# Mutating a minibinder against a mycobacterial MPT63-like protein

The target is an MPT63-like domain-containing protein from Mycobacterium.

Target sequence: MLATVAGAGCASVSDRPESSVIATTGIPVVTTAAPPTAQAEPLGATIQATIDSWAEGGQISGTAAYTVDNLRPITATNSYTEVTGTLYAVDVMVQAQTGVTTVHPWHFALRTANGTNLTPDLSAVDNGLPATDLPQGQKVSGPVAVDVPPGETIAEVVLTNGLGGTQLGRWIVG

Starting binder: MELEEFRIRIIYEFEDEIYEIEVPAYIPAGGMSAKLARYMAANKVGKNLRKFVPEGAFVYNIDVVDN

In silico complex, binder last:
Amino acid sequence: MLATVAGAGCASVSDRPESSVIATTGIPVVTTAAPPTAQAEPLGATIQATIDSWAEGGQISGTAAYTVDNLRPITATNSYTEVTGTLYAVDVMVQAQTGVTTVHPWHFALRTANGTNLTPDLSAVDNGLPATDLPQGQKVSGPVAVDVPPGETIAEVVLTNGLGGTQLGRWIVG
Amino acid sequence: MELEEFRIRIIYEFEDEIYEIEVPAYIPAGGMSAKLARYMAANKVGKNLRKFVPEGAFVYNIDVVDN
């Protein structure tokens, strides 16, 4: 009863009505005069977002361009990683534009069709997106891997500013 | 099977205050590279986050503390 998901039919409320920037070949500039709302773009697009974070030395903040593409099943690169469903990866590229951008695989989640955000497994791949502070002008890339339970369908990839944090953008699958 | 202890730092915000805590994670690290063992330790804390961090907290950082 409580677990029954209605799912579709919530057509009366669109997402945030308009994205402030549409990615093309260049790196778009995001204007953040209002509280952040999640941009929605197709998989493969580039979204600009600002991540405010807190590190050992205090606050850091950076604006970067995020590109997420190539959702696919993978096999873990070691025998120690426990996979209970099917391991999926997306390719992530982060281009720091201003400030210092905290990059962490847990800033990305695979969201299921019924709205569950699945947290990445940091150990599943050897050359995954690193956890690092990315200086202005630098770029980093790598896959982000998520163990997807049996029977679940991935609807989106979601960028947040940390576990439990605000959604900053999302990429629609398919 | 031999467990190795890792110390995991969590920085989080709850009710407008910043907290920094350190928690242990135990990994059977024999045969693993040091890099993999560290990732598995961080994974274990992240998968059990609610045991260390109050519901509704915003987690800024989880990383392995170097000695």
């Amino acid at each position: 009863m409580l677990a029954t998901v209605a799912g579709a039919g919530c057509a009366s409320v669109s997402d945030r009505p308009e994205s402030s920037v549409i990615a093309t070949t260049g790196i778009p500039v995001v204007t953040t005069a209002a509280p952040p709302t999640a941009q929605a773009e197709p998989l493969g697009a580039t979204i600009q977002a600002t991540i405010d974070s807190w590190a050992e030395g205090g606050q850091i903040s950076g604006t970067a361009a995020y590109t997420v593409d190539n959702l696919r099943p993978i096999t873990a690169t070691n025998s120690y990683t426990e996979v209970t469903g099917t391991l999926y990866a997306v390719d992530v590229m982060v281009q720091a534009q201003t400030g210092v951008t905290t990059v962490h695989p847990w800033h990305f989640a695979l969201r299921t069709a019924n709205g569950t955000n699945l947290t990445p497994d940091l150990s599943a791949v050897d050359n995954g997106l690193p956890a690092t502070d990315l200086p202005q002008g630098q770029k980093v890339s790598g896959p982000v891997a998520v163990d997807v339970p049996p029977g679940e369908t991935i609807a989106e990839v979601v960028l947040t500013n940390g576990l439990g944090g605000t959604q900053l953008g999302r990429w629609i699958v398919g | 099977m031999e467990l190795e202890e890792f110390r995991i730092r969590i920085i989080y915000e709850f009710e407008d205050e910043i907290y920094e805590i350190e928690v242990p994670a135990y990994i059977p690290a024999g045969g693993m590279s040091a890099k993999l063992a560290r990732y598995m330790a961080a994974n274990k804390v992240g998968k059990n986050l609610r045991k260390f961090v109050p519901e509704g907290a915003f987690v800024y950082n989880i990383d392995v503390v170097d000695n």

Every structure and every effect on binding described here is computed by a prediction model, not measured.

## Mutant 1

Q: What does M32→L + A57→S do in the binder's loops?

A: It is predicted to diminish binding. L32 still rests against target Y80, and position 57 still only grazes target L163. However, the binder shifts, and Y80 loses its backbone hydrogen bond from binder G31 and its packing with binder L36, which may explain the setback.

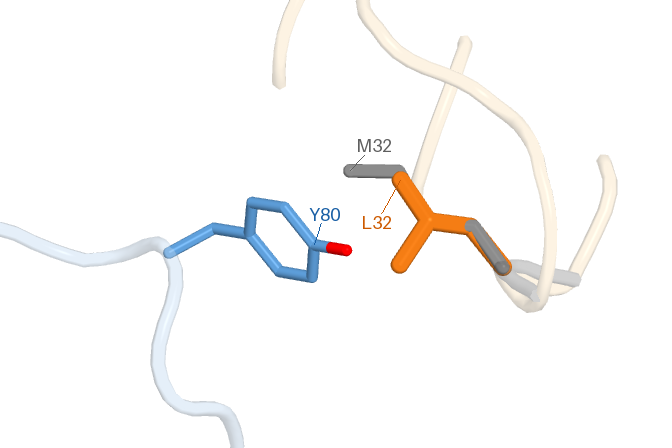
M32→L beside target Y80, with the old binder overlaid on the new pose, the old side chain gray, the new one orange and the target blue. In every panel, a dashed line is a polar contact in that particular model; the text goes by what most predictions agree on, which may be fewer bonds.

## Mutant 2

Q: How does I11→Q + I62→Y fare?

A: It comes out behind in the prediction. On the first strand, I11 packs against target W54 and A55, whereas polar Q11 finds no lasting partner, a plausible cost. Y62 keeps the third strand's contact with target W106, but binder R9 loses its salt bridge to target E56.

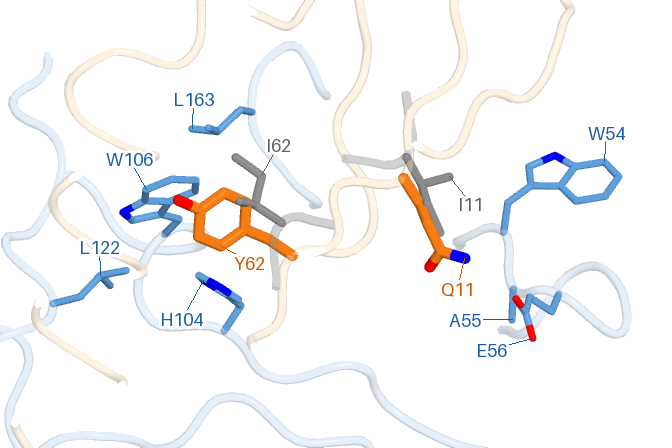
I11→Q + I62→Y with target W54, A55, E56 and W106.

## Mutant 3

Q: What about I11→V + F58→M?

A: Predicted binding is about level, so the baseline stays. V11 retains target W54, while M58 covers less of the target's N161–G165 loop. The binder's R9 salt bridge breaks again, but new contacts from binder Y60 and N61 to target D52 and S53 may compensate.

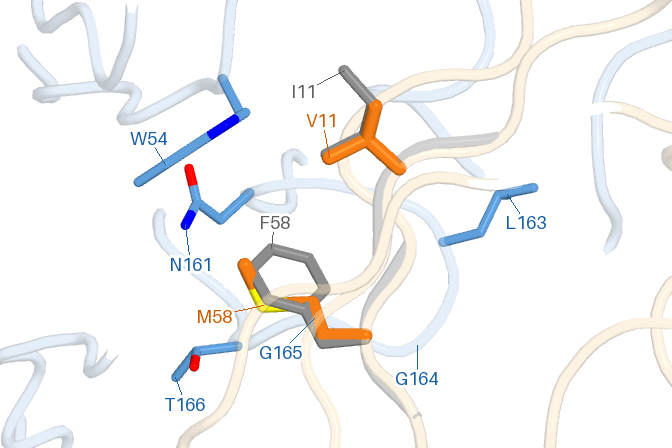
I11→V + F58→M, overlaid, with target W54, N161, G164 and G165.

## Mutant 4

Q: What follows from E5→K + A42→L?

A: The mutant comes out ahead in the prediction and becomes the baseline. On the helix, small A42 hardly reaches target L122, while the longer leucine packs against it. This hydrophobic contact is the likelier cause, since position 5 has no stable target contact, though neither mutation is tested alone.

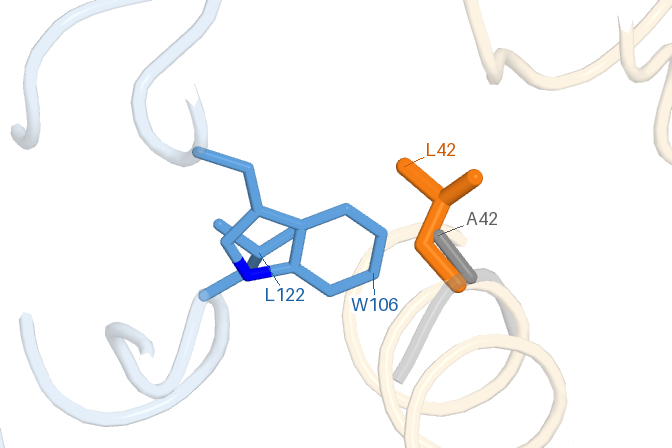
A42→L, overlaid, with target W106 and L122.

## Mutant 5

Q: How does M32→W + L36→N compare?

A: It falls behind in the prediction. Helix residue L36 lies against target N78, Y80 and S123, whereas polar N36 only skims that area. W32 still meets Y80, but binder G31 again loses its hydrogen bond there, suggesting a looser fit on this patch.

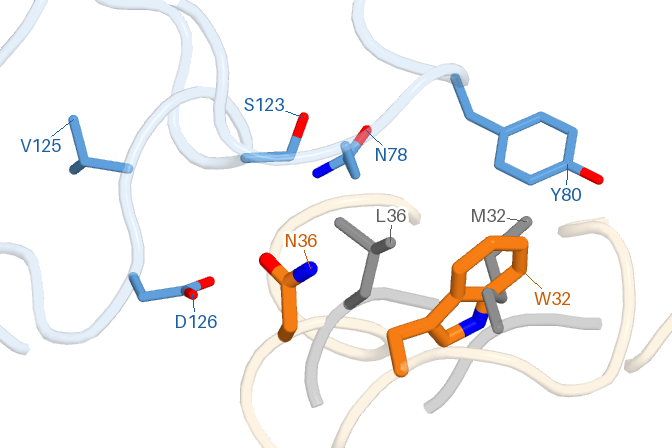
M32→W + L36→N with target N78, Y80 and S123.

## Mutant 6

Q: What is the effect of E20→S + M32→K?

A: The pair is predicted to boost binding and is carried forward. On the second strand, E20 only brushes target A23–T25, while S20 hydrogen-bonds to target E56, an acid that should suit a hydroxyl better than another negative charge. K32 keeps the packing on target Y80, and binder Y60 gains a backbone hydrogen bond to target S53. Either mutation could be responsible.

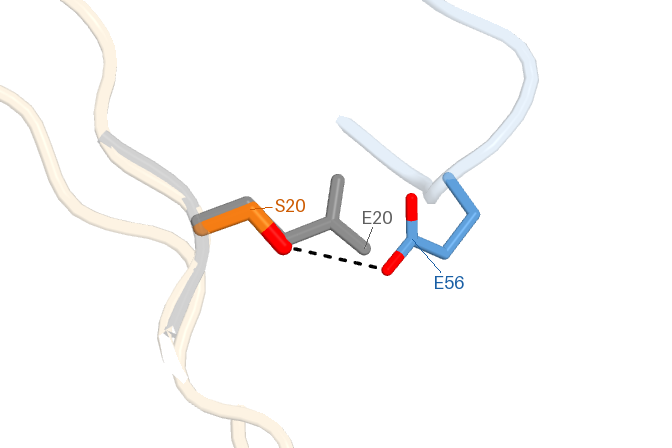
E20→S, overlaid, with target E56.

## Mutant 7

Q: Where does N43→F + I62→L land?

A: Far behind the baseline in the prediction. Helix residue N43 hydrogen-bonds to target D121, S123 and the backbone of L122. Phenylalanine packs there but cannot make those bonds, probably the main loss. L62 keeps its backbone bond to target H104 and its contact with W106, but stops packing against H104.

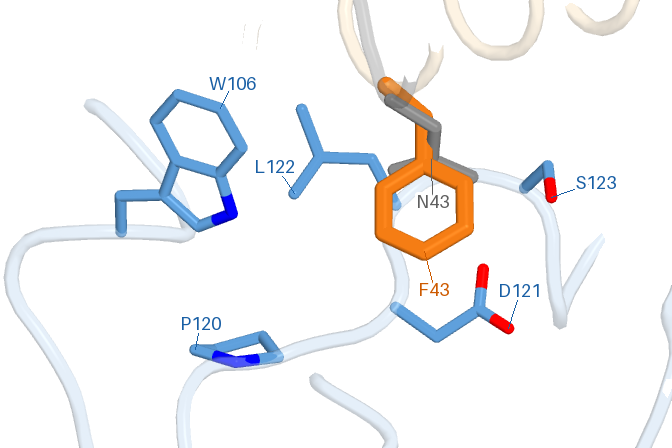
N43→F with target D121, L122 and S123.

## Mutant 8

Q: What happens with N43→P + R50→S?

A: It is predicted to diminish binding sharply, and the binder can no longer be placed reliably. R50 has no persistent target contact to lose, so suspicion falls on proline, which removes the asparagine's hydrogen-bonding group and tends to disrupt helices.

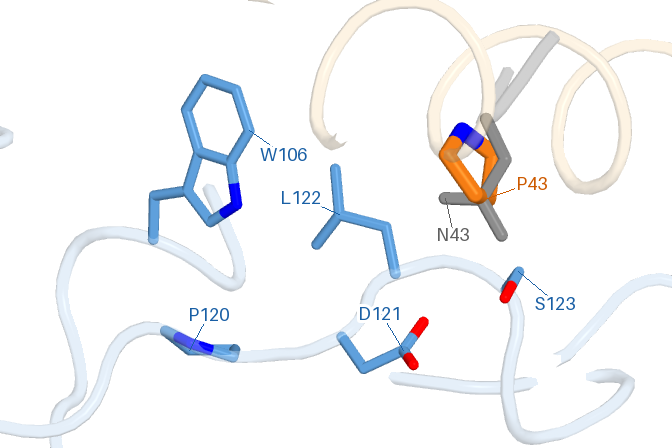
N43→P with target D121, L122 and S123.

## Mutant 9

Q: And N43→D + L49→I?

A: This comes out behind in the prediction. D43 keeps the hydrogen bonds to target L122 and S123 but loses the one to D121, plausibly because the two acids repel. I49 gives up a marginal contact with target L163, and binder Y60 loses its bond to target S53.

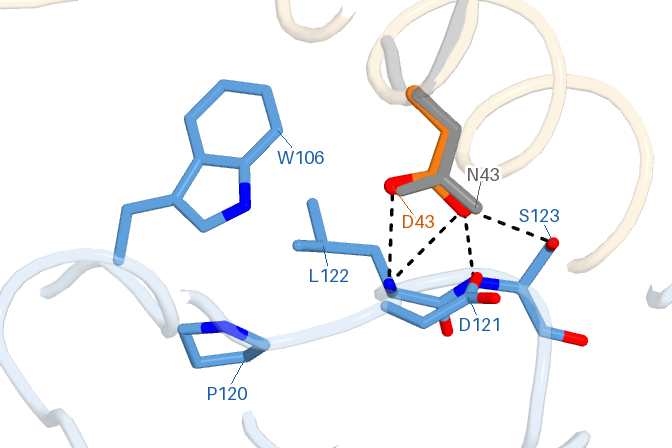
N43→D, overlaid, with target D121, L122 and S123.

## Mutant 10

Q: What does L36→M + A57→F change?

A: Predicted binding diminishes. M36 keeps target S123 but trades N78 and Y80 for D126, while F57 remains at the fringe of target L163 and G164. Together with mutant 5, this suggests that branched leucine fits the Y80 patch particularly well.

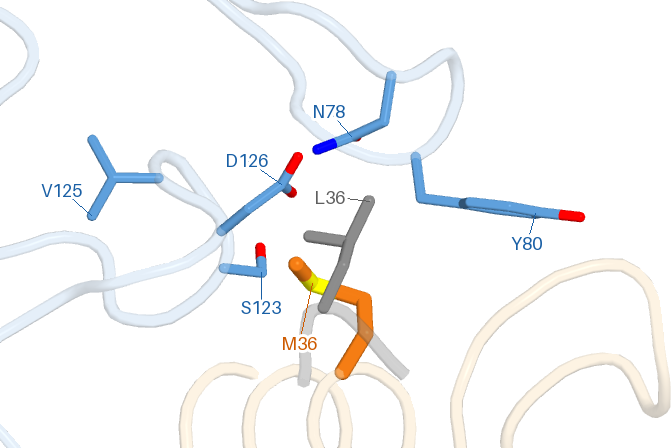
L36→M with target N78, Y80, S123 and D126.

## Mutant 11

Q: How does the helix pair Y39→N + G46→Q perform?

A: It comes out ahead in the prediction and is the new baseline. N39 preserves the packing on target L122 and S123 and adds a hydrogen bond to the L122 backbone. Q46 supplies a side chain where glycine has none, reaching target W106 and T119. Together these gains appear to outweigh losing binder Y60's bond to target S53 and binder I62's packing on target H104.

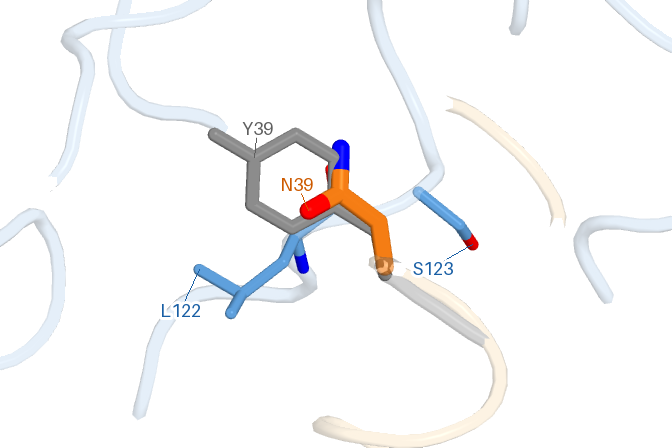
Y39→N, overlaid, with target L122 and S123.

## Mutant 12

Q: What comes of E17→Q + E22→M on the second strand?

A: The prediction is essentially unchanged, and neither mutation is kept. Q17 contacts target V21 just as E17 does. M22 gains a backbone hydrogen bond with target E18, and binder E13 bonds to target T25, without evident benefit.

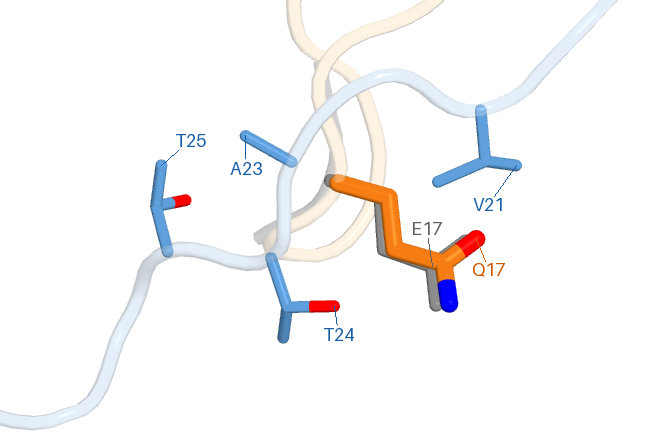
E17→Q with target V21, A23, T24 and T25.

## Mutant 13

Q: How does Y26→N + L49→K turn out?

A: It roughly ties in the prediction, leaving the baseline in place. Position 26 has no steady partner on the target either way. K49 now leans on target L163, as do binder Q46 and I62, but the extra packing brings no clear advantage.

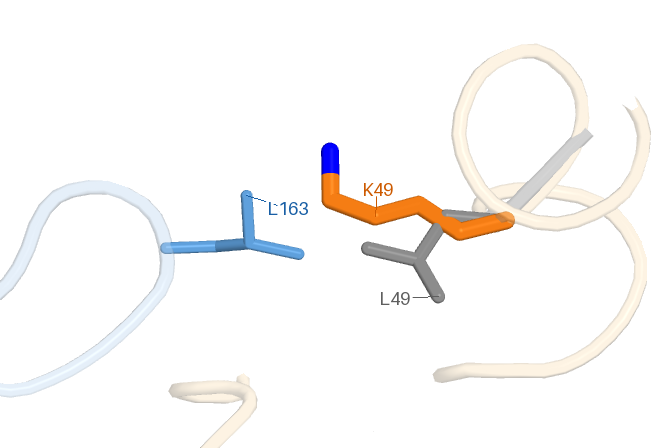
L49→K beside target L163.

## Mutant 14

Q: What does S20→A + I62→G do?

A: Predicted binding holds about steady, and the pair is not adopted. A20 loses the hydrogen bond to target E56, and its backbone pairing moves from target S20 to T24. G62 keeps the backbone bond to target H104 but leaves W106. Binder V59 now packs on that tryptophan, perhaps compensating.

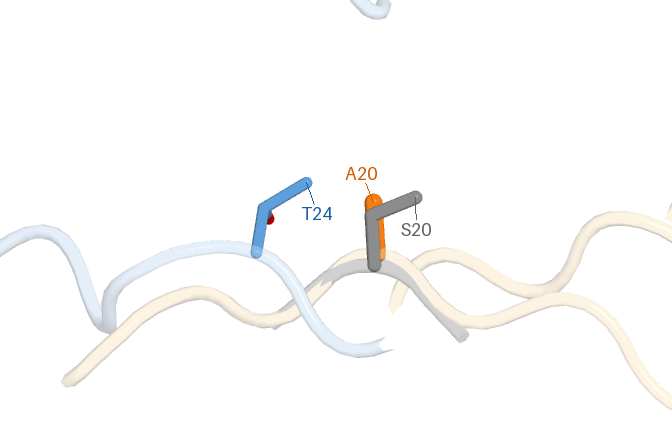
S20→A, overlaid, with target T24.

## Mutant 15

Q: What is the result of I18→V + F58→L?

A: These mutations are predicted to boost binding and join the baseline. V18 keeps target W54 but gives up backbone bonds and packing along target I22–T25. L58 holds target N161 and G162 while releasing L163–G165. Both side chains are smaller and still hydrophobic, but the contacts do not explain the gain.

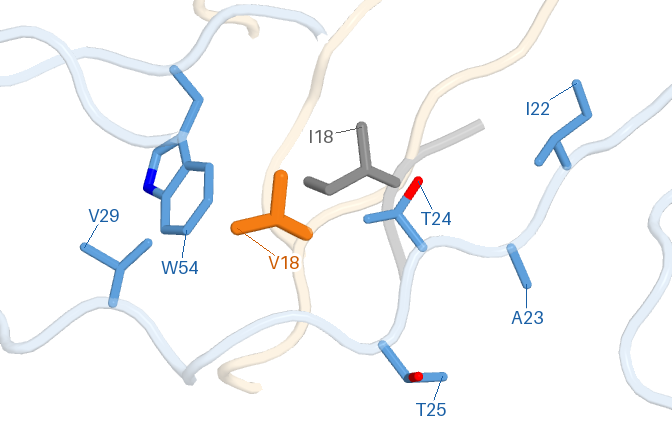
I18→V with target I22, A23, T25 and W54.

## Mutant 16

Q: How does E17→Q + I21→Q compare?

A: It is about even in the prediction, so the baseline stands. The glutamines pick up packing on target V21 and S19, respectively. As in mutant 12, added contact with this stretch of the target seems to matter little.

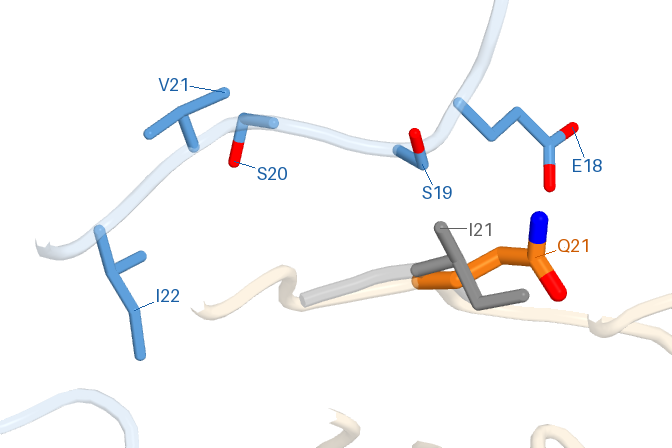
I21→Q with target E18 through I22.

## Mutant 17

Q: What happens with Q46→A + I62→V?

A: The mutant comes out behind in the prediction and is dropped. Both smaller residues still touch target W106, but A46 no longer reaches target T119, and V62 lacks the backbone bond to target H104. Either loss could account for the result.

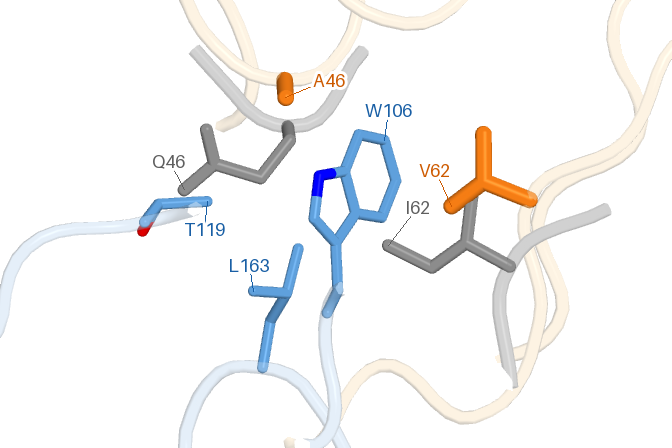
Q46→A + I62→V with target W106, T119 and L163.

## What this target wants from a binder

The best design is mutant 15, which comes out far ahead of the start in the prediction and has a confidently modelled interface. It carries E5→K + I18→V + E20→S + M32→K + Y39→N + A42→L + G46→Q + F58→L.

Final binder: MELEKFRIRIIYEFEDEVYSIEVPAYIPAGGKSAKLARNMALNKVQKNLRKFVPEGALVYNIDVVDN

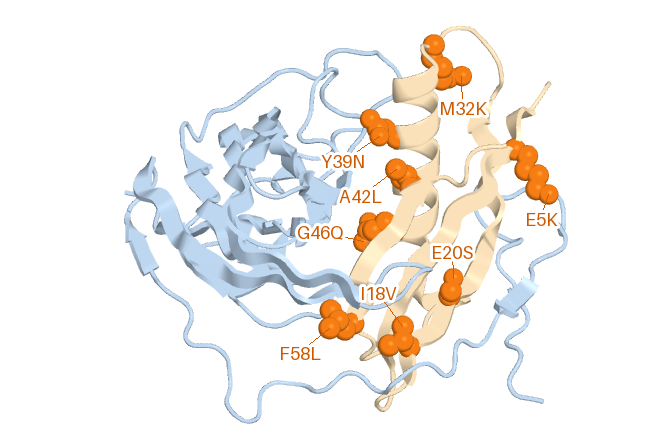
The final complex, with the target pale blue, the binder pale orange and side chains that differ from the start as orange spheres.

Because the mutations come in pairs, preferences at single positions are inferences. Above all, the predictions favor a helix matched to target D121–S123, with binder N43 and N39 supplying hydrogen bonds and L42 packing on target L122. Further along, binder Q46 is long enough to span target W106 and T119. At target Y80, they favor binder L36 and an intact G31 backbone bond, with lysine accepted at position 32.

On the binder's strands, the predictions favor hydrophobic residues at 11, 18 and 60 against target W54, leucine at 58 beside target N161 and G162, and a small, uncharged residue at 20. Backbone bonds from binder 59 and 62 to target L163 and H104 complete the interface.

The changes to avoid are aromatic, proline or acidic replacements for binder N43, a polar residue at 11, and substitutions that pull position 36 off target Y80. Extra contacts with target E18–T25 bring little predicted return.